The starting design is a 63-residue helical minibinder that lays its second helix across the catalytic subunit of molybdopterin synthase. All structures and effects on binding described here are computational predictions, not measurements.

Target sequence: MDLIKVSKEPINVNKLNDWLSQLPQDGAVVSFMGKVRRNESQTISLFLEHYAGMTEKVLANIIAQARERWQLSRIAIIHRVGEIDANEQIVFVGVSSAHRSDAFAATEFIMDILKNEAPFWKKERTPQGESWIEAKKTDIKALKKWY

Starting design: DIEAELRRIIRSSDDPEEKFDAFLSLKQRGRRQLKSDGESAYARLLRAFIRWARNEYRREKAR

A model of the two together, with the target as the first chain:
């Protein structure tokens, strides 16, 4: 069972972890939560755009590939878009499985591909103004461990 | 191979959904070739996809 959501709504981490924990045959839940980091430019907020429908298909493709590699039960990928203040949550990835090695591996795999392939465009707001960020920082070396 | 397919996708007259599906398939293949000399081809593929997707988004937004 896969949960994919890309929306402006705040992420409900507690509800997501409860949902991931429901299956009695699963001995492991691993989740990652990312936040908007306040950097040296004193980030006030990020504004994220995406192409609705297309983004969700990219995320679904990533989940399908994780399921080809590991025996996984529940998977959630939740990503915020729109205006997101510094220190607010922006992404959640969670996986449940029978054993912890699968859950850890799948969570890291999903994040590594998501960072490289998901089409989000970011605008940063600081005290000095707003500017679109080059959001193409890729970590292809991280992907080499999987391929 | 990856770069030739990338050029074909970009140059085609396929509609946006067909191009998107072709990009997804090509990204899967590009990942499988990372351990050879495929890193630069994959990086170009990712940049091309992100740029293409943004242009499609802007076109849809403009109607």
């Amino acid at each position: 069972m896969d949960l994919i959501k890309v929306s402006k709504e705040p992420i409900n981490v507690n509800k997501l972890n409860d949902w991931l924990s429901q299956l009695p045959q699963d001995g492991a839940v691993v989740s990652f939560m990312g936040k908007v980091r306040r950097n040296e430019s004193q980030t006030i907020s990020l504004f994220l755009e995406h192409y609705a429908g297309m983004t969700e298909k990219v995320l679904a493709n990533i989940i399908a590939q994780a399921r080809e590699r590991w025996q996984l039960s529940r998977i959630a990928i939740i990503h915020r878009v729109g205006e997101i203040d510094a220190n607010e949550q922006i992404v959640f990835v969670g996986v449940s499985s029978a054993h912890r090695s699968d859950a850890f591996a799948a969570t890291e795999f999903i994040m590594d591909i998501l960072k490289n392939e998901a089409p989000f465009w970011k605008k940063e707001r600081t005290p000095q103004g707003e500017s679109w960020i080059e959001a193409k920082k890729t970590d292809i070396k991280a992907l080499k461990k999987w391929y | 191979d990856i770069e030739a397919e990338l050029r074909r996708i970009i140059r085609s007259s396929d509609d946006p959904e067909e191009k998107f599906d072709a990009f997804l398939s090509l990204k899967q293949r590009g990942r499988r070739q990372l351990k050879s000399d495929g890193e630069s081809a994959y990086a170009r593929l990712l940049r091309a996809f992100i740029r293409w997707a943004r242009n499609e988004y802007r076109r849809e937004k403009a109607r």

Near the start of this helix, binder F20 and L24 cover a patch around target V58. In the middle, binder K27, R31 and Y42 converge on target E117, while binder L34 and E39 meet the target helix bearing I140, L143 and K144. The far end passes over target P119, W121 and Y51. Each variant is compared with the parent sequence, meaning the best design up to that point.

The first variant changes E to A at position 60, where the glutamate rests against target Y51. With alanine in place, the binder is predicted to roughly match the parent sequence, which is retained. A60 hardly reaches the tyrosine, suggesting that the original contact contributes little in this design.

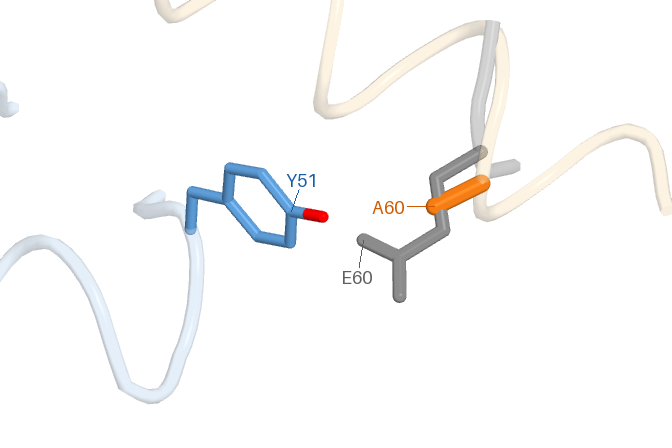
E to A at position 60 beside target Y51, with the old side chain in gray, the new one in orange and target residues in blue. Here and below, any dashes link polar atoms that lie close in one sampled model; some don't hold up in repeat predictions, and the text doesn't count them.

The next variant pairs F to Y at position 20 with D to E at position 21. The phenylalanine touches target M54, K57 and V58, whereas the aspartate has no consistent partner. This variant shows poorer predicted binding and is discarded. Y20 keeps the same neighbors and E21 remains unengaged, while binder L24 loses target V58. The added hydroxyl may suit this largely nonpolar patch poorly, although the two mutations are not separated.

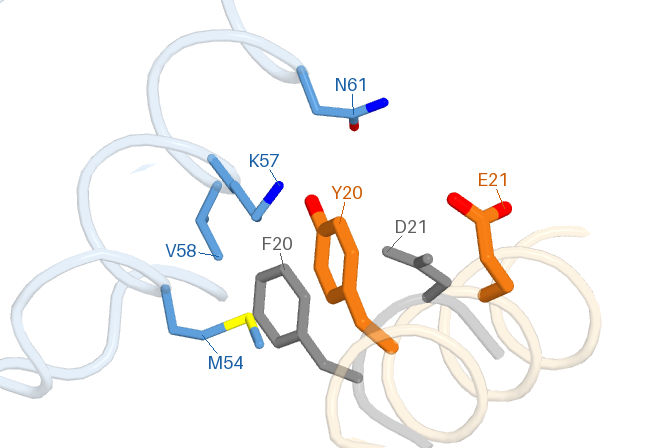
F to Y at position 20 and D to E at position 21, with target M54, K57, V58 and N61.

L to S at position 24 replaces a leucine lying against target V58. This variant seems, in the prediction, to bind more strongly than the parent sequence, and the mutation is carried forward. S24 forms a hydrogen bond with target N61. A small polar side chain able to pair with that amide probably fits here better than a bulky hydrocarbon.

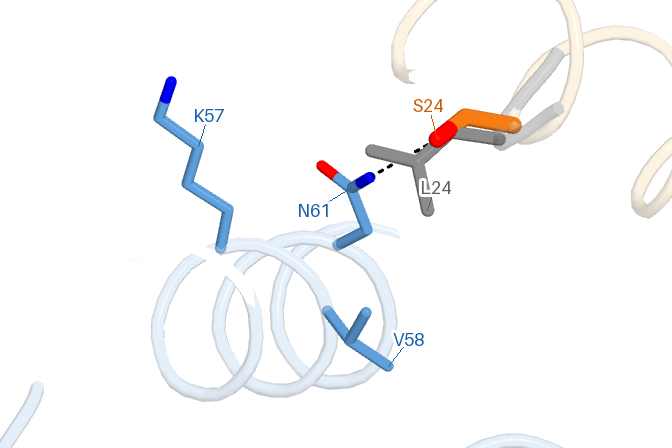
L to S at position 24, with target K57, V58 and N61.

K to Y at position 35 comes with A to L at position 53. The lysine lies along target Y147 and hydrogen-bonds to its backbone, and the alanine sits against target W121. With both in place, the binder is predicted to fall far short of the parent sequence, and neither is kept. Y35 only grazes target Y147, while L53 contacts target Y51, M54, P119 and W121. Binder L34 also loses target I140 and L143. The missing hydrogen bond, or a leucine large enough to displace the helix, could be responsible.

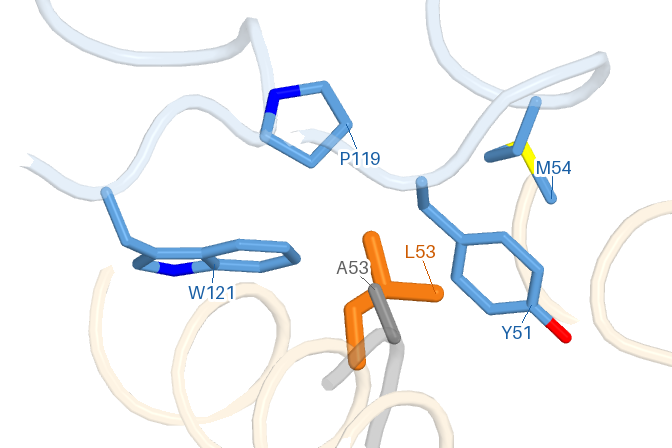
A to L at position 53, with target Y51, M54, P119 and W121.

Another variant combines F to V at position 20 with I to H at position 50. The phenylalanine covers target M54, K57 and V58, and the isoleucine touches target P119 and W121. The variant shows better predicted binding and becomes the parent sequence. V20 retains target M54 and K57, and binder H50 hydrogen-bonds to the backbone of target N116 while touching E117 and P119. Binder D21 gains a salt bridge to target K57 and a hydrogen bond to target N61. These polar links plausibly explain the gain, but neither mutation can be credited alone.

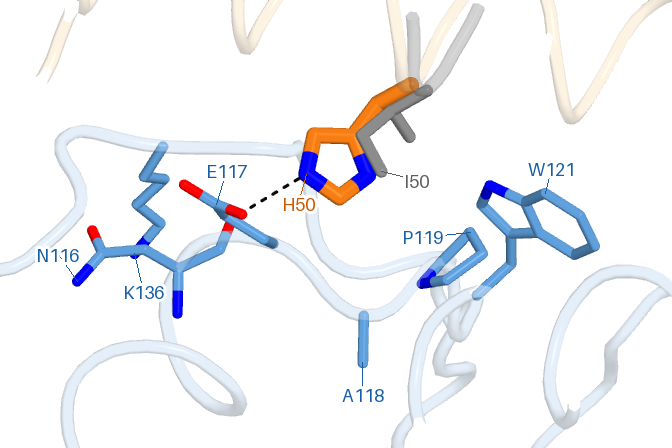
I to H at position 50, with target N116, E117, A118, P119, W121 and K136.

K to N at position 27 accompanies A to V at position 43. The lysine forms a salt bridge with target E117, and the alanine just brushes target I140. The modelled variant appears to bind less strongly than the parent sequence and is dropped. N27 hydrogen-bonds to target E117, V43 still makes little contact, and binder F49 shifts from target P119 to M54. A short polar residue may serve position 27 poorly, though the valine could also contribute.

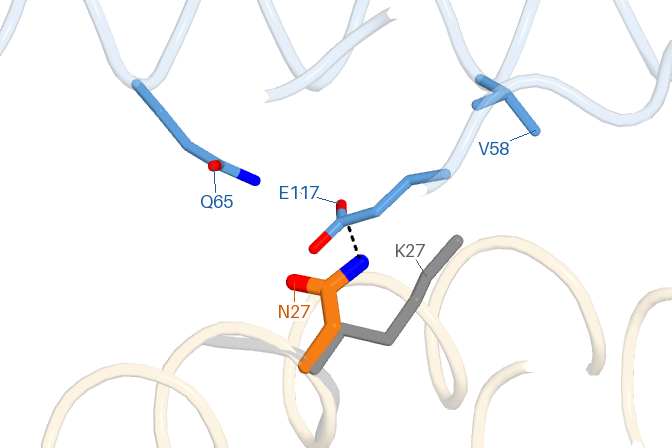
K to N at position 27, with target V58, Q65 and E117.

V to L at position 20 and L to F at position 34 enlarge two nonpolar residues. The valine touches target M54 and K57, and the leucine touches target I140, L143 and K144. With these mutations, the binder is predicted to underperform the parent sequence by a wide margin, so both are rejected. The new residues keep the same partners, but hydrogen bonds from binder D21 to target N61 and from binder S24 to target Q65 disappear. Extra bulk at either site may push the helix out of position.

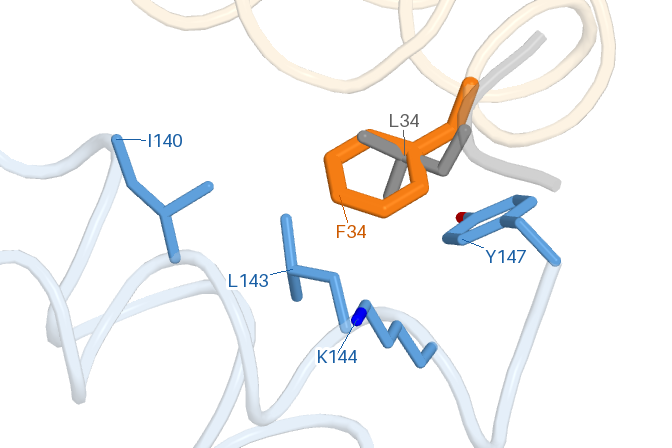
L to F at position 34, with target I140, L143, K144 and Y147.

Y to E at position 42 replaces a tyrosine that hydrogen-bonds to target E117 and leans on target I140 and L143. The variant shows much poorer predicted binding and is not kept. The binder can no longer be placed reliably on the target, so no new contacts can be described. Glutamate presumably removes the ring's nonpolar contacts while bringing a negative charge toward target E117.

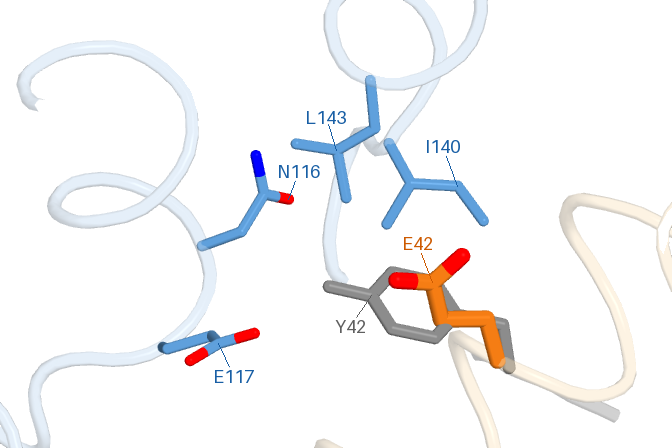
Y to E at position 42, with target N116, E117, I140 and L143.

F to N at position 49 removes a ring that rests on target P119. This variant is expected to bind less strongly than the parent sequence, which stands. N49 finds no lasting partner, and neighboring binder H50 loses its contacts with target N116 and E117. Aromatic rings stack well against proline, and a small amide is probably a poor substitute.

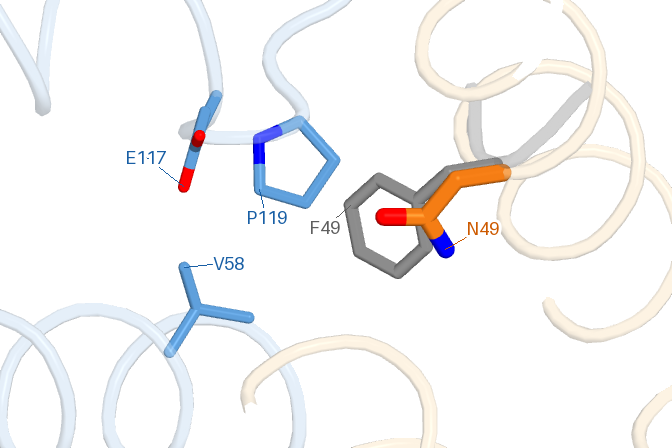
F to N at position 49, with target V58, E117 and P119.

L to E at position 46 alters a residue touching target N116 and E117. With glutamate in place, the binder is computed to be about level with the parent sequence, and leucine stays. E46 lies against target E117 despite their like charges, and binder H50 loses its hydrogen bond to the target backbone. The contacts do not explain why this is tolerated.

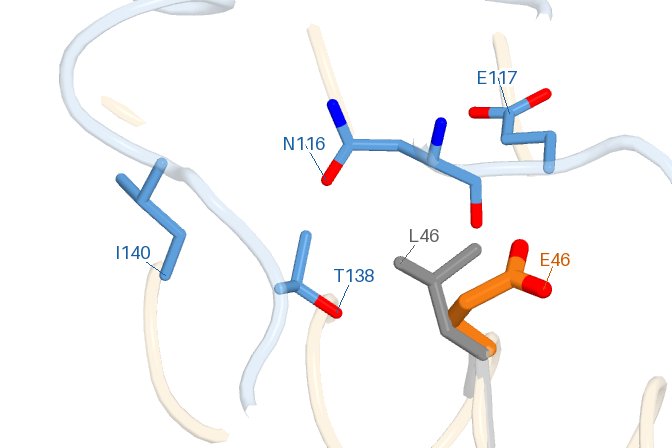
L to E at position 46, with target N116, E117, T138 and I140.

E to P at position 17 is combined with Y to A at position 57. The glutamate touches target K57, and the tyrosine spreads across target E49, H50, Y51 and W121. The variant shows better predicted binding, and both mutations are carried forward. P17 meets target M54 and K57, whereas A57 keeps only target Y51. Binder P16 now reaches target M54, binder R54 forms a salt bridge with target E49, and binder E60 hydrogen-bonds to target Y51. Proline may steady the start of the helix, and alanine may let its neighbors approach, but their shares are unknown.

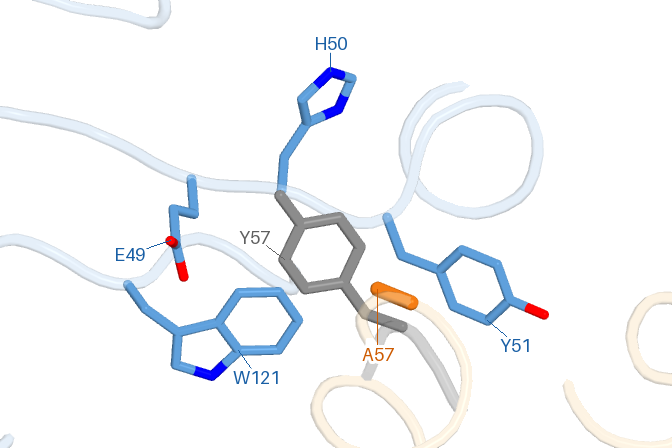
Y to A at position 57, with target E49, H50, Y51 and W121.

Q to R at position 28 lengthens a side chain that touches target Q65. The modelled variant seems to bind about as strongly as the parent sequence and is not adopted. R28 keeps that contact and adds a salt bridge to target E68. The pairing may gain little over leaving both charges in water.

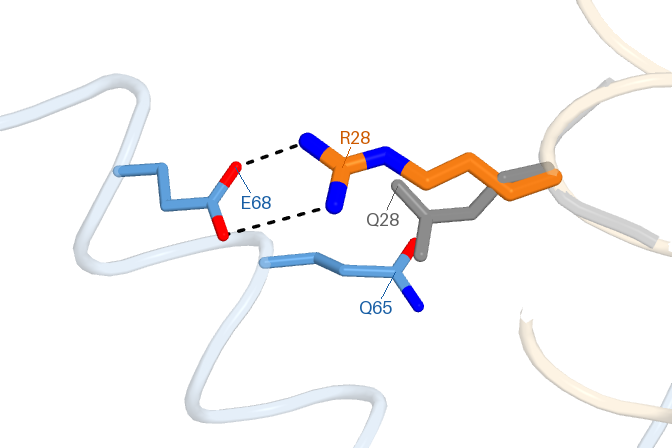
Q to R at position 28, with target Q65 and E68.

A to H at position 53 and E to A at position 56 change residues that touch target W121 and Y51, respectively. With this pair in place, the binder is predicted to do far worse than the parent sequence, which is retained. H53 contacts target Y51 and P119 instead of W121, and A56 still touches target Y51. Binder S24 and E60 lose their hydrogen bonds to the target. As with leucine earlier, crowding at position 53 is a plausible cause, though the second mutation may add to the loss.

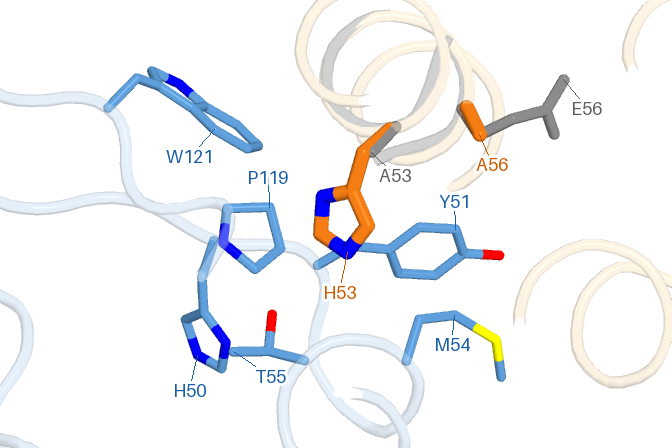
A to H at position 53 and E to A at position 56, with target Y51, M54, P119 and W121 among the residues drawn.

K to L at position 27 removes the charge from a residue that, in the current parent sequence, touches target E117 without a salt bridge. The variant shows essentially unchanged predicted binding, and lysine stays. L27 keeps the contact, while binder S24 switches its hydrogen bond from target Q65 to N61. A hydrocarbon surface may matter more here than charge, which would also fit the asparagine variant.

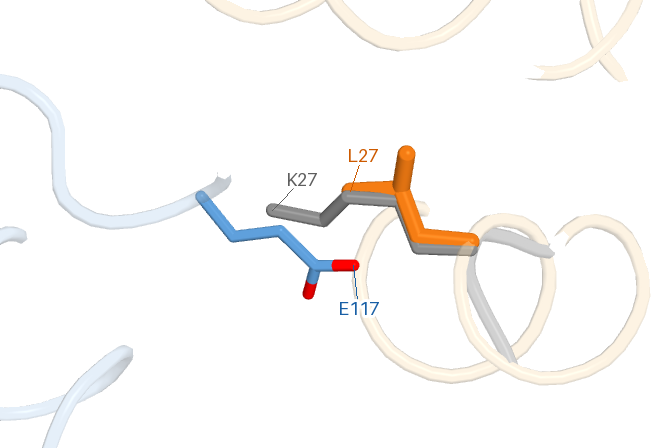
K to L at position 27, with target E117.

K to L at position 27 and Q to R at position 28 are then combined, replacing the residues against target E117 and Q65. This variant is expected to bind about as strongly as the parent sequence, which remains in place. Both contacts persist, and R28 again pairs with target E68. Two individually neutral mutations thus show no sign of reinforcing each other.

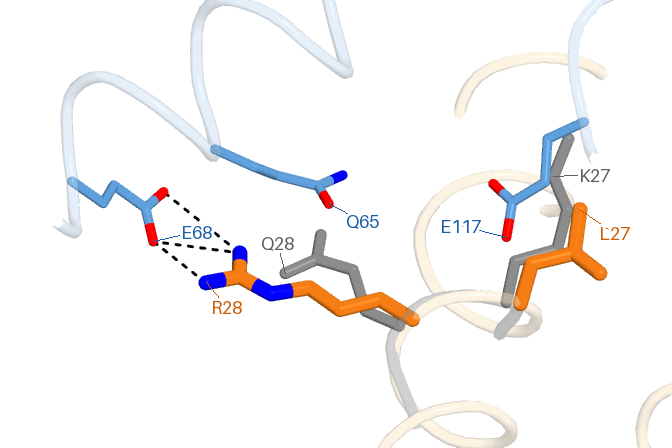
K to L at position 27 and Q to R at position 28, with target Q65, E68 and E117.

Q to R at position 28 also appears with A to H at position 53, where the original residues touch target Q65 and W121, respectively. With these in place, the binder is predicted to underperform the parent sequence, and the pair is discarded. R28 forms its salt bridge, and H53 meets target Y51, M54 and P119. Binder R54 loses its salt bridge to target E49, and binder E60 its hydrogen bond to target Y51. Because the arginine alone is neutral, histidine is the likely cause, perhaps because it is too large for the site.

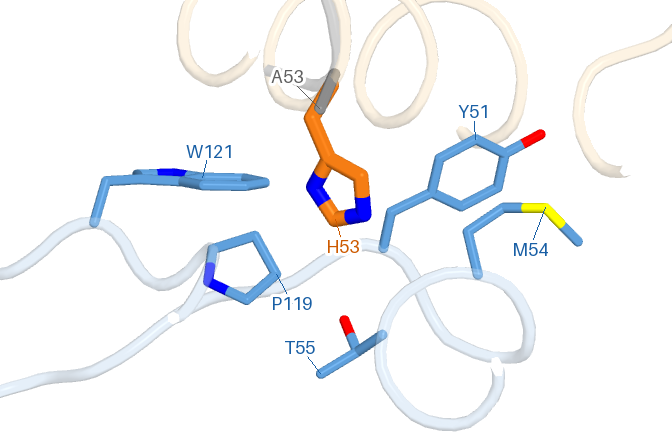
A to H at position 53, with target Y51, M54, T55, P119 and W121.

The best design overall carries E to P at position 17, F to V at position 20, L to S at position 24, I to H at position 50 and Y to A at position 57. It is predicted to bind far better than the starting design, with a confidently modelled interface.

Final design: DIEAELRRIIRSSDDPPEKVDAFSSLKQRGRRQLKSDGESAYARLLRAFHRWARNEARREKAR

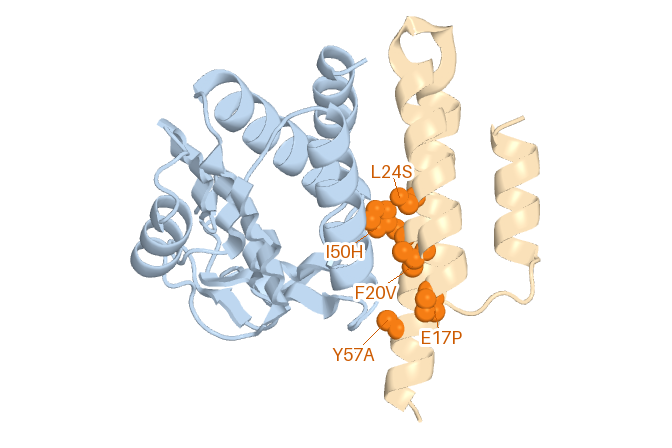
The final complex, with the target in pale blue, the binder in pale orange and side chains that differ from the starting design as orange spheres.

For this target, the predictions favor a long helix centered on target E117, with tyrosine at binder position 42 to hydrogen-bond to it and cover target I140 and L143, and an aromatic ring at position 49 near target P119. Binder R31 also pairs with target E117, and both it and binder K35 hydrogen-bond to target Y147, although neither is tested alone. Position 24 favors a small polar residue within reach of target N61 or Q65. Compact nonpolar residues at positions 17 and 20 beside target M54, histidine at 50 and alanine at 57 are favored as parts of paired mutations, and they come with salt bridges from binder D21 and R54 to target K57 and E49.

The predictions disfavor glutamate at position 42, a small amide at 49 and, most likely, residues larger than alanine at 53. Enlarging positions 20 and 34 together is also costly. Positions 27, 28, 46 and 60 each accept a single mutation without predicted gain, and an added salt bridge at position 28 is not enough to improve the modelled binding.